User: The target is AP complex subunit sigma: MIRFILVQNRQGKTRLSKFYVPYDDQEKIRLRGEVHRLIAPRDQKYQSNFVEFRNYKLVYRRYAGLFFCVCVDANDNELAYLEAIHLFVEVLDAFFGNVCELDLVFNFYKVYAILDEVFLAGEIEETSKHVVLARLDQLEKLD
The starting minibinder, 63 residues long: GEAALRREARRMFRRAFELDPALLNLSDEEVQDLLRGRYTPGQYEIVWAVHLRERAEARRAFQ

Structure prediction before any mutation:
């Protein structure tokens, strides 16, 4: 089960956050800071996309100056979540054309719609890029 | 072309400000950094001008 999803820039600014477990506002602030401090220095020295985080696993992928992070239960198959992050990034990139930080800020509602197509209620909802893009294309026609 | 870029940028900022007025509080520096991450220098000039216009329009509508 996914506990939360964060996308952060190199400075630790959160550009997207989704919490599937109830946290109060103070804990959310602490979680954002802890994730940034844990992930930001690793990319220069480590090849792994997996990190222990409290009693959980943090699965992350770096793309376009952004860290895409998913916190999952310790007993989960972390490879499945890495694949799901990859899918999410590929969909964003296809949808926006070389997705960047600006897209997450000024098109945030579309980014959250894409997120919900891939991840729903703490689970991986869809694993097919073609299916996700087809659903999004239909939504764009209604705009 | 430039006209298409201008229309797309206008729509993007207008909808963003309607959905989340807190985005009106982003500093010039923050917005400019975001734009430089997406656009070429020529596109940047066009999109920055659109941003300033849409931000001003949104701020007036808030009053």
């Amino acid at each position: 089960m996914i506990r939360f999803i964060l996308v952060q820039n190199r400075q630790g600014k959160t550009r997207l956050s989704k919490f599937y477990v109830p946290y109060d506002d103070q804990e959310k602030i602490r979680l954002r800071g802890e994730v940034h401090r844990l992930i930001a220095p690793r990319d220069q020295k480590y090849q792994s996309n997996f990190v222990e985080f409290r009693n959980y696993k943090l699965v992350y992928r770096r793309y376009a100056g952004l860290f895409f992070c998913v916190c999952v239960d310790a007993n989960d198959n972390e490879l499945a979540y890495l694949e799901a992050i990859h899918l999410f990034v590929e969909v964003l990139d296809a949808f926006f054309g070389n997705v960047c930080e600006l897209d997450l800020v000024f098109n945030f509602y579309k980014v959250y719609a894409i997120l919900d197509e891939v991840f729903l209620a703490g689970e991986i909802e869809e694993t097919s890029k073609h299916v996700v893009l087809a659903r999004l294309d239909q939504l764009e026609k209604l705009d | 072309g430039e006209a298409a870029l201008r229309r797309e940028a206008r729509r993007m900022f207008r909808r963003a400000f309607e959905l989340d007025p807190a985005l009106l509080n982003l500093s010039d520096e923050e917005v400019q950094d975001l734009l430089r991450g997406r656009y070429t220098p020529g596109q940047y000039e066009i999109v920055w001008a659109v941003h300033l216009r849409e931000r001003a329009e949104a701020r007036r509508a808030f009053q």
Where do they meet?

Expert: All structures and binding outcomes here are computed, not measured. The site centres on a hydrophobic helical stretch of the target. Its Phe106 is surrounded by binder Met12, Phe13, Ala16, Phe17, Leu26 and Val31. Binder Leu19, Asp20 and Leu23 meet target Phe108, while binder Arg15 and Leu19 meet target Tyr109. From the binder's third helix, Leu34 and Leu35 cover target Leu102, and Arg38 hydrogen-bonds to the target backbone.

User: Is the binder variant with Arg15 to Lys and Leu19 to Pro predicted to bind more strongly?

Expert: No, it is predicted to bind far more weakly. Both first-helix residues originally touch target Tyr109, and the variant has no reliable placement. Proline can disrupt a helix, making it a likely culprit, but this round does not separate the mutations. The starting design remains the template, the best design so far.

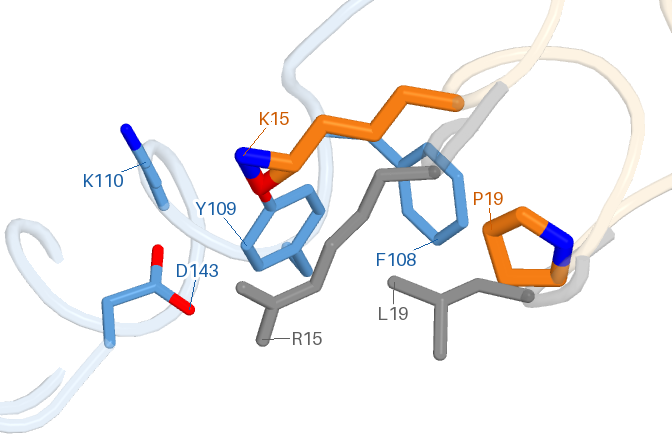
Arg15 to Lys and Leu19 to Pro, old side chains gray and new orange, with target Phe108, Tyr109, Lys110 and Asp143 in blue. Throughout, dashed lines are the polar contacts of just the one model drawn; some don't hold up in repeat predictions, and the text doesn't count them.

User: I'm thinking about Leu19 to Gly with Leu35 to Glu. Worth it?

Expert: Probably not; binding is predicted to fall steeply, with no dependable bound arrangement. Glycine removes the side chain covering target Phe108 and Tyr109, and glutamate brings charge beside hydrophobic target Leu102. Either could be costly.

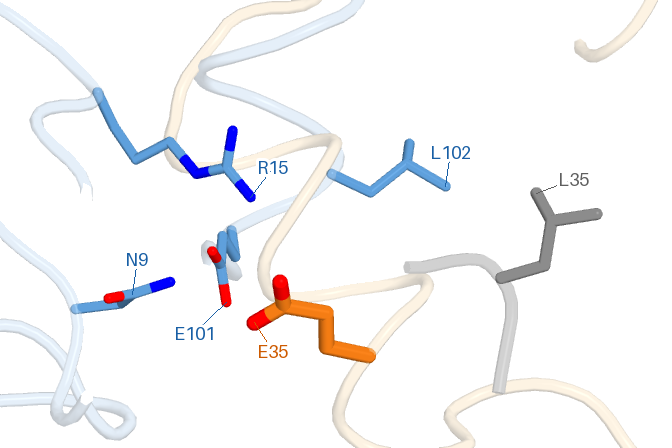
Leu35 to Glu, overlaid on the earlier pose, near target Glu101 and Leu102.

User: Judge Leu34 to Phe: does binding drop?

Expert: Yes, predicted binding drops sharply. Leu34 nestles against target Glu101, Leu102 and Val105, whereas the variant cannot be placed with confidence. Phenylalanine is also hydrophobic, so the trouble is probably its larger, rigid ring.

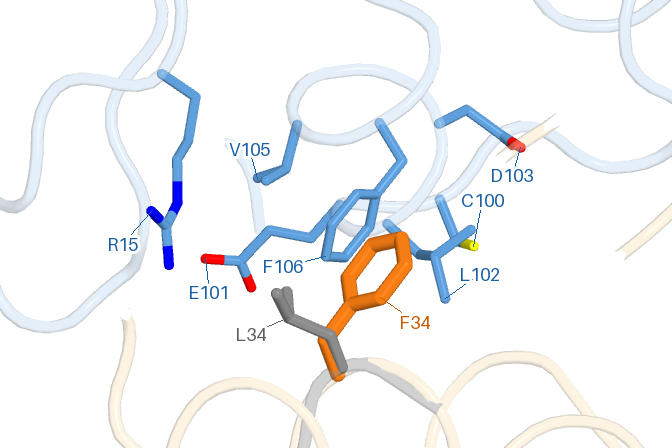
Leu34 to Phe, overlaid on the earlier pose, near target Glu101, Leu102 and Val105.

User: Would you expect Gly42 to Ala with Ala58 to Met to help engagement?

Expert: Yes, it is expected to help, and both mutations enter the template. Neither fourth-helix position touches the target steadily, before or after, and binder Met12 loses contact with target Asn107, so contacts do not explain the gain. Alanine may stabilize the helix better than glycine, though neither mutation can be credited alone.

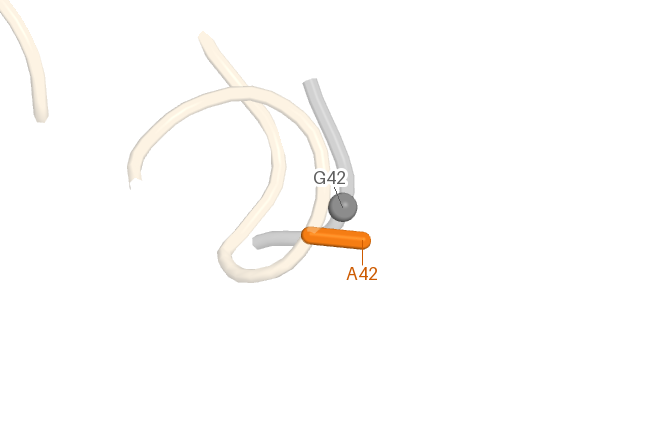
Gly42 to Ala, with no target residue close enough to draw.

User: Would Ser27 to Pro bind better or worse than the template?

Expert: Better, by prediction, so Pro27 is carried forward too. Neither side chain makes lasting contact with the target. Proline restricts backbone motion and might steady this loop, where neighbouring Leu26 meets target Phe106.

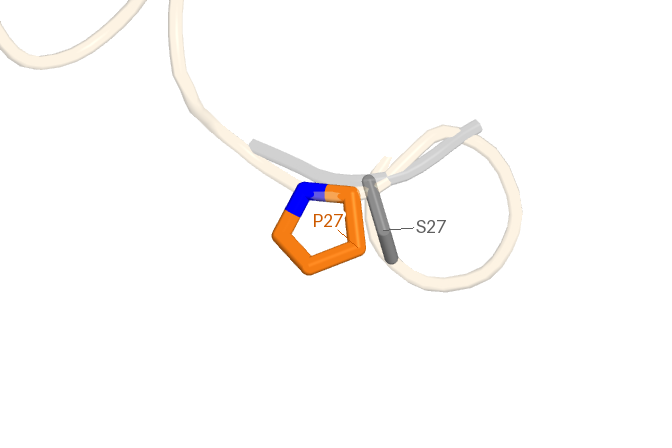
Ser27 to Pro, with no target residue close enough to draw.

User: Does Glu45 to Arg impair binding?

Expert: Yes, modelled binding is severely impaired. This fourth-helix position has no steady target contact with either residue, leaving the loss unexplained by contacts. Reversing the charge might disturb the binder's fold or its longer-range electrostatics.

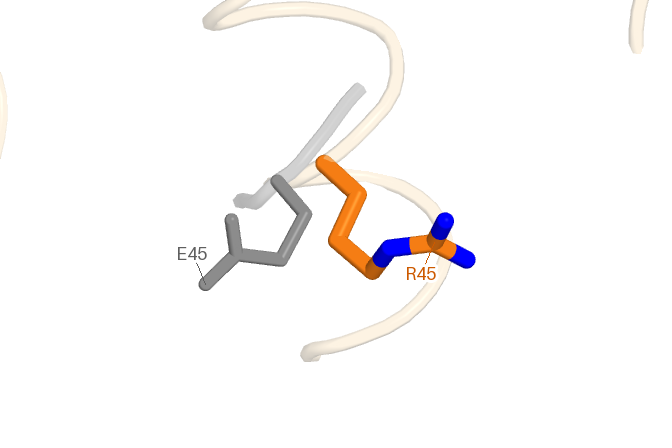
Glu45 to Arg, with no target residue close enough to draw.

User: Is Arg15 to Tyr with Leu26 to Val predicted to bind more strongly?

Expert: No, predicted binding is much weaker, and no convincing complex emerges. In the template, binder Arg15 lies against target Tyr109 and binder Leu26 against target Phe106. A stiff ring may fit poorly at the first spot, or shorter valine may fall short at the second.

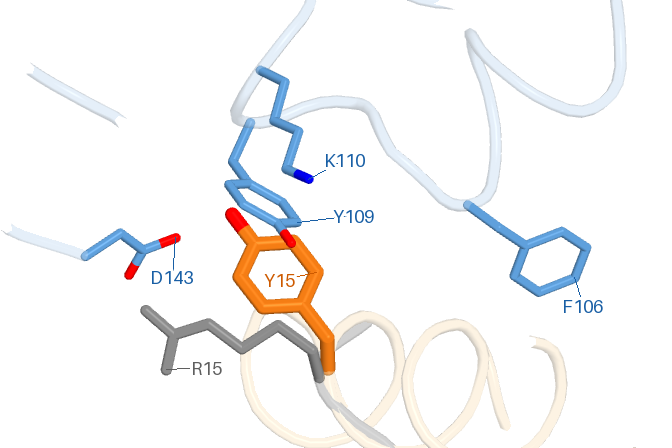
Arg15 to Tyr, overlaid on the earlier pose, near target Phe106, Tyr109 and Asp143.

User: What about Glu30 to Arg? Is it worthwhile?

Expert: Probably not; a large fall in binding is predicted. The template's Glu30, in the third helix, forms salt bridges with target Lys13 and target Arg15. The variant finds no trustworthy position, plausibly because a positive side chain turns that attraction into repulsion.

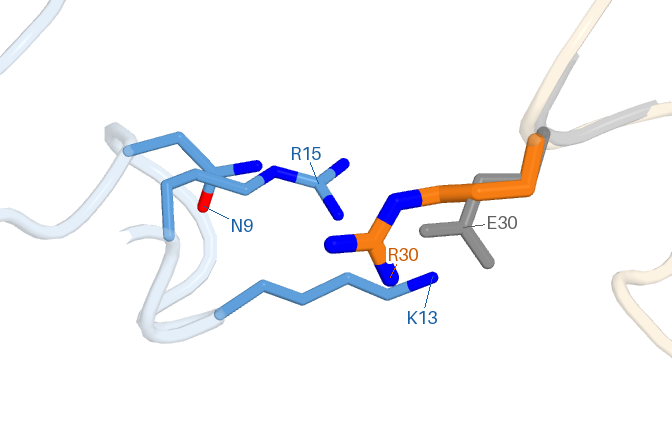
Glu30 to Arg, overlaid on the earlier pose, near the target's Asn9, Lys13 and Arg15.

User: Judge Met12 to Phe with Leu19 to Met: does binding drop?

Expert: Yes, computed binding drops a long way. In the first helix, Phe12 keeps methionine's contacts with target Leu102 and Phe106. Met19 holds target Tyr109 but loses Phe108. Binder Leu23 also trades target Phe108 for Phe106, while binder Arg38 gains target Leu102. Uncovering Phe108 may be the cost, though either mutation could be responsible.

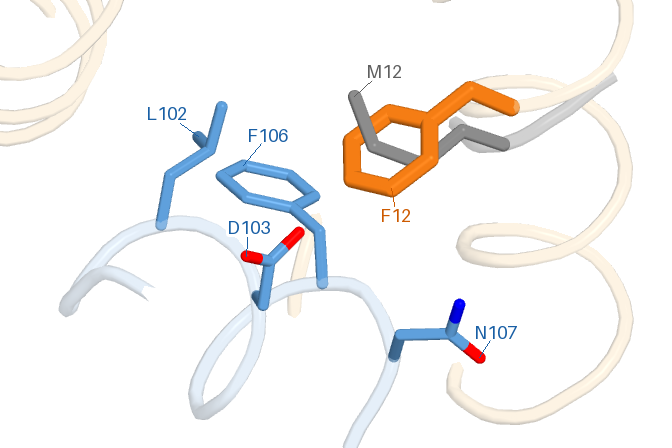
Met12 to Phe beside target Leu102, Asp103, Phe106 and Asn107.

User: Would you expect Leu19 to Tyr with Glu30 to Gln to help?

Expert: No, it is expected to hinder engagement greatly. Tyr19 still touches target Phe108 and Tyr109, but neutral Gln30 loses the salt bridges to the target's Lys13 and Arg15. That suggests the negative charge matters, although tyrosine may share the blame.

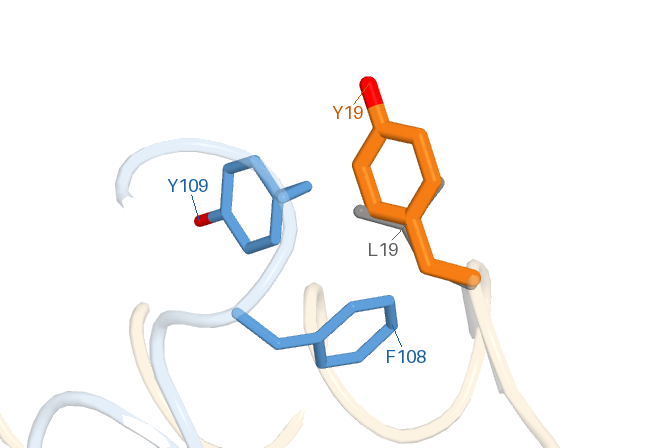
Leu19 to Tyr beside target Phe108 and Tyr109.

User: Would Phe13 to Val with Asp20 to Arg bind better or worse than the template?

Expert: Neither; predicted binding is about the same, so the template stays. Val13, in the first helix, gives up target Phe106, while Arg20, in a loop, keeps target Phe108. Elsewhere, binder Leu23 gains target Phe106, and binder Arg38 and Tyr39 replace Met12 against target Leu102. This repacking may compensate for the missing ring.

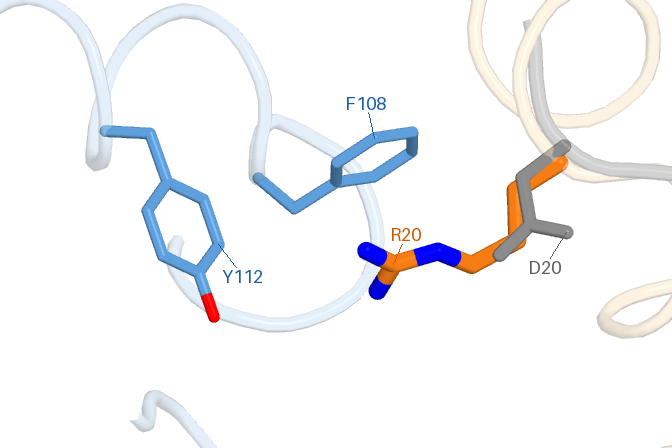
Asp20 to Arg beside target Phe108 and Tyr112.

User: Does Leu23 to Trp impair binding?

Expert: Yes, it is predicted to impair binding badly. This second-helix position touches target Phe108 with either side chain, so the contacts offer no clear reason. Tryptophan may simply be too bulky to sit comfortably.

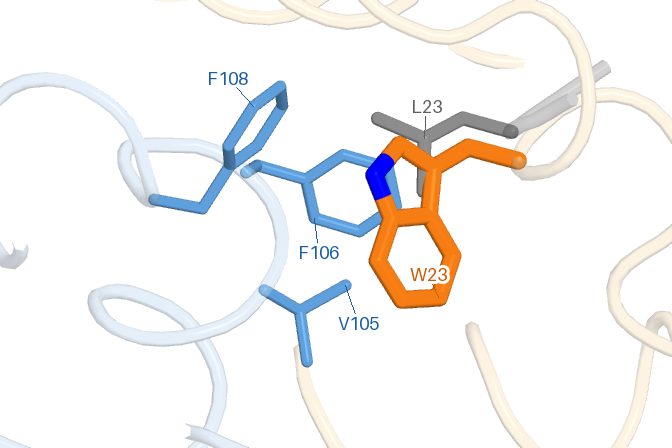
Leu23 to Trp beside target Val105, Phe106 and Phe108.

User: Is Phe17 to Asp predicted to bind more strongly?

Expert: No, predicted binding is comparable, and the mutation is not kept. Phe17, in the first helix, only grazes target Phe106, and aspartate makes no steady contact, so there is probably little to lose. Binder Glu30 also loses its salt bridge to target Lys13, suggesting that this particular bridge is dispensable.

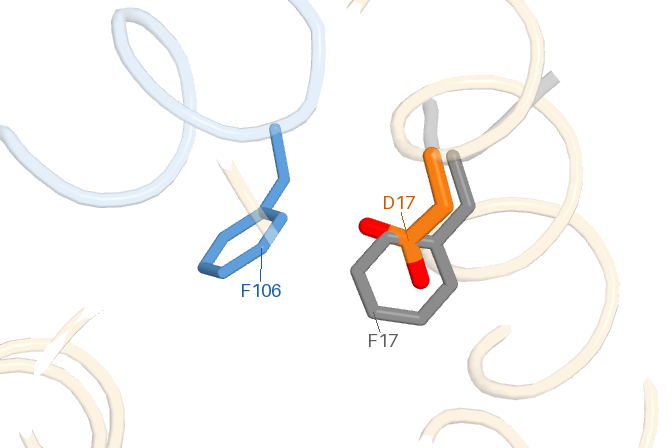
Phe17 to Asp beside target Phe106.

User: I'm considering Leu23 to Ile. Worth it?

Expert: Probably not; binding is predicted to fall. Ile23 keeps target Phe108 and adds Phe106, but binder Leu26 loses target Phe106, and binder Arg38 loses its hydrogen bond to the backbone of target Asn98. Branching closer to the backbone may shift the surrounding packing.

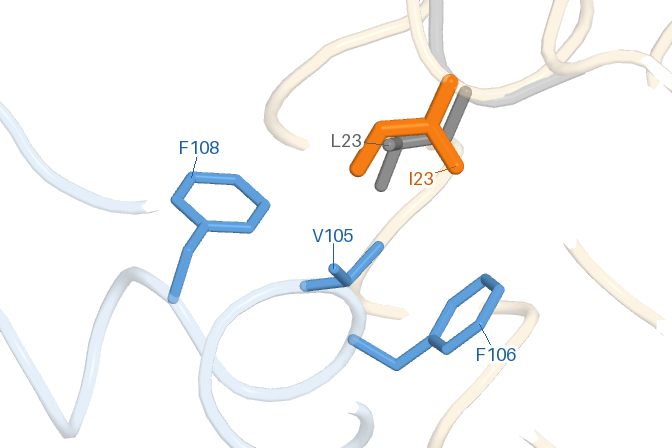
Leu23 to Ile beside target Val105, Phe106 and Phe108.

User: Judge Phe13 to Trp: does binding drop?

Expert: Yes, modelled binding drops heavily. Phe13 rests on target Phe106, but with tryptophan the binder's placement becomes uncertain. Since valine is tolerated here alongside Arg20, extra bulk seems more harmful than a smaller side chain.

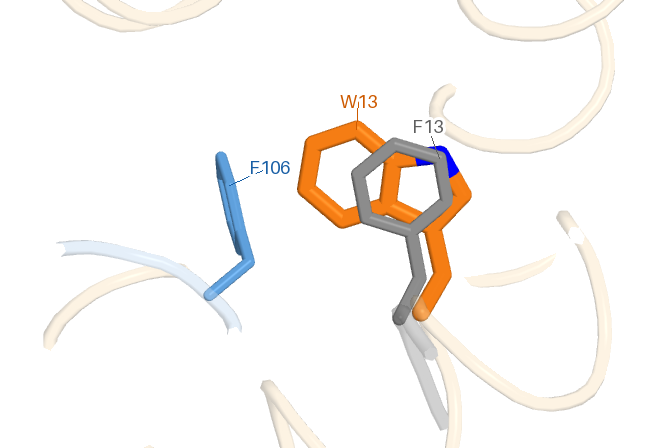
Phe13 to Trp, overlaid on the earlier pose, near target Phe106.

User: Would you expect Ala16 to Trp with Leu35 to Tyr to help engagement?

Expert: No, it is expected to hinder it severely, leaving no credible bound structure. In the template, little Ala16 sits directly against target Phe106, and Leu35 against target Leu102. Either large ring could crowd the interface, and this round cannot tell which.

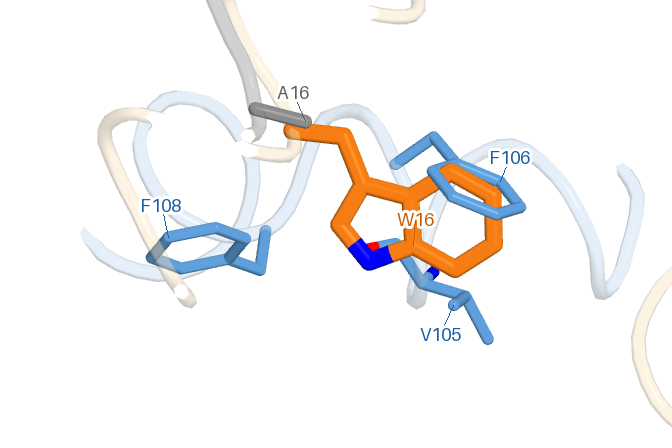
Ala16 to Trp, overlaid on the earlier pose, near target Val105, Phe106 and Phe108.

User: Would Leu19 to Tyr with Val31 to Met bind better or worse than the template?

Expert: Far worse, by prediction. Met31, in the third helix, retains target Phe106, but Tyr19 keeps only target Tyr109. Binder Leu23 moves from target Phe108 to Phe106, and binder Arg38 gains target Leu102. Binder Arg15 and Leu26 lose target Tyr109 and Phe106, respectively. Tyr19 does reach Phe108 when paired with Gln30, so the rearrangement may reflect Met31 or the combination.

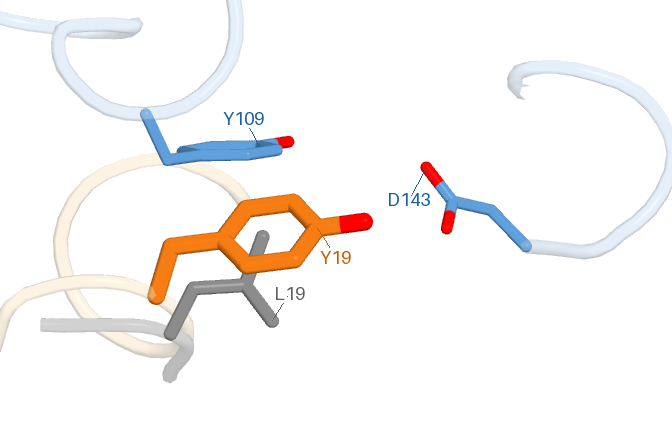
Leu19 to Tyr, with the old binder overlaid on the new pose, near target Tyr109 and Asp143.

User: Does Leu23 to Tyr impair binding?

Expert: Yes, predicted binding is impaired. Tyr23 keeps target Phe108, adds Val105 and Phe106, and hydrogen-bonds to the backbone of that valine. These gains do not explain a loss. Taken with tryptophan and isoleucine, the result suggests that leucine's shape matters more than added contacts.

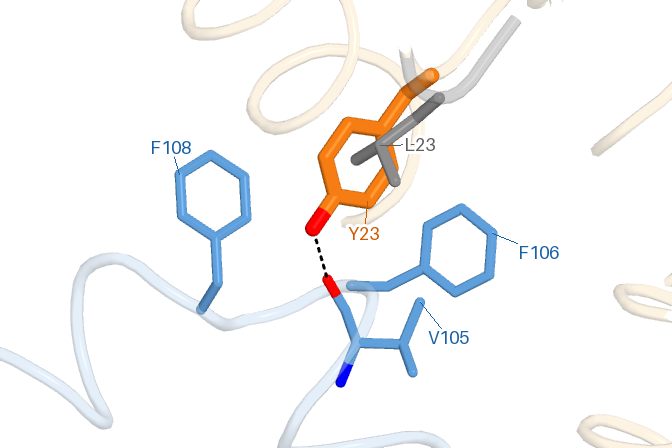
Leu23 to Tyr beside target Val105, Phe106 and Phe108.

User: Which design comes out best?

Expert: The one carrying Ser27 to Pro, Gly42 to Ala and Ala58 to Met. It is predicted to bind far better than the start, with a confidently modelled interface, although none of these residues steadily touches the target. Its sequence is: GEAALRREARRMFRRAFELDPALLNLPDEEVQDLLRGRYTPAQYEIVWAVHLRERAEMRRAFQ

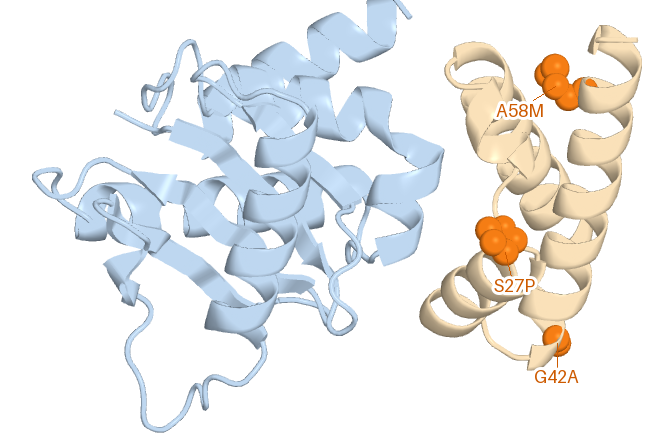
The final complex, with the target pale blue, the binder pale orange and side chains that differ from the start as orange spheres.

User: What does this target want from a binder?

Expert: The predictions favor closely fitted hydrophobic side chains. Binder Met12, Phe13, Ala16, Leu26 and Val31, joined by His51, surround target Phe106. Binder Leu19 and Leu23 cover target Phe108, binder Arg15 and Leu19 meet target Tyr109, and binder Leu34 and Leu35 cover target Leu102. The case for leucine is clearest at 23 and 34, since 19 and 35 change only in paired mutations.

Around that core, they favor a negative charge at binder position 30, facing the target's Lys13 and Arg15. Binder Arg38, never varied, ends up bonding to the backbone of target Asn98 and forming a salt bridge with target Asp103. Binder position 17 appears tolerant, as does Val13 paired with Arg20.

Away from the interface, the predictions favor Pro27, Ala42 together with Met58, and keeping Glu45. They argue against arginine at 30 or 45, against uncovering target Phe108, and against putting larger aromatic rings into the binder's hydrophobic face.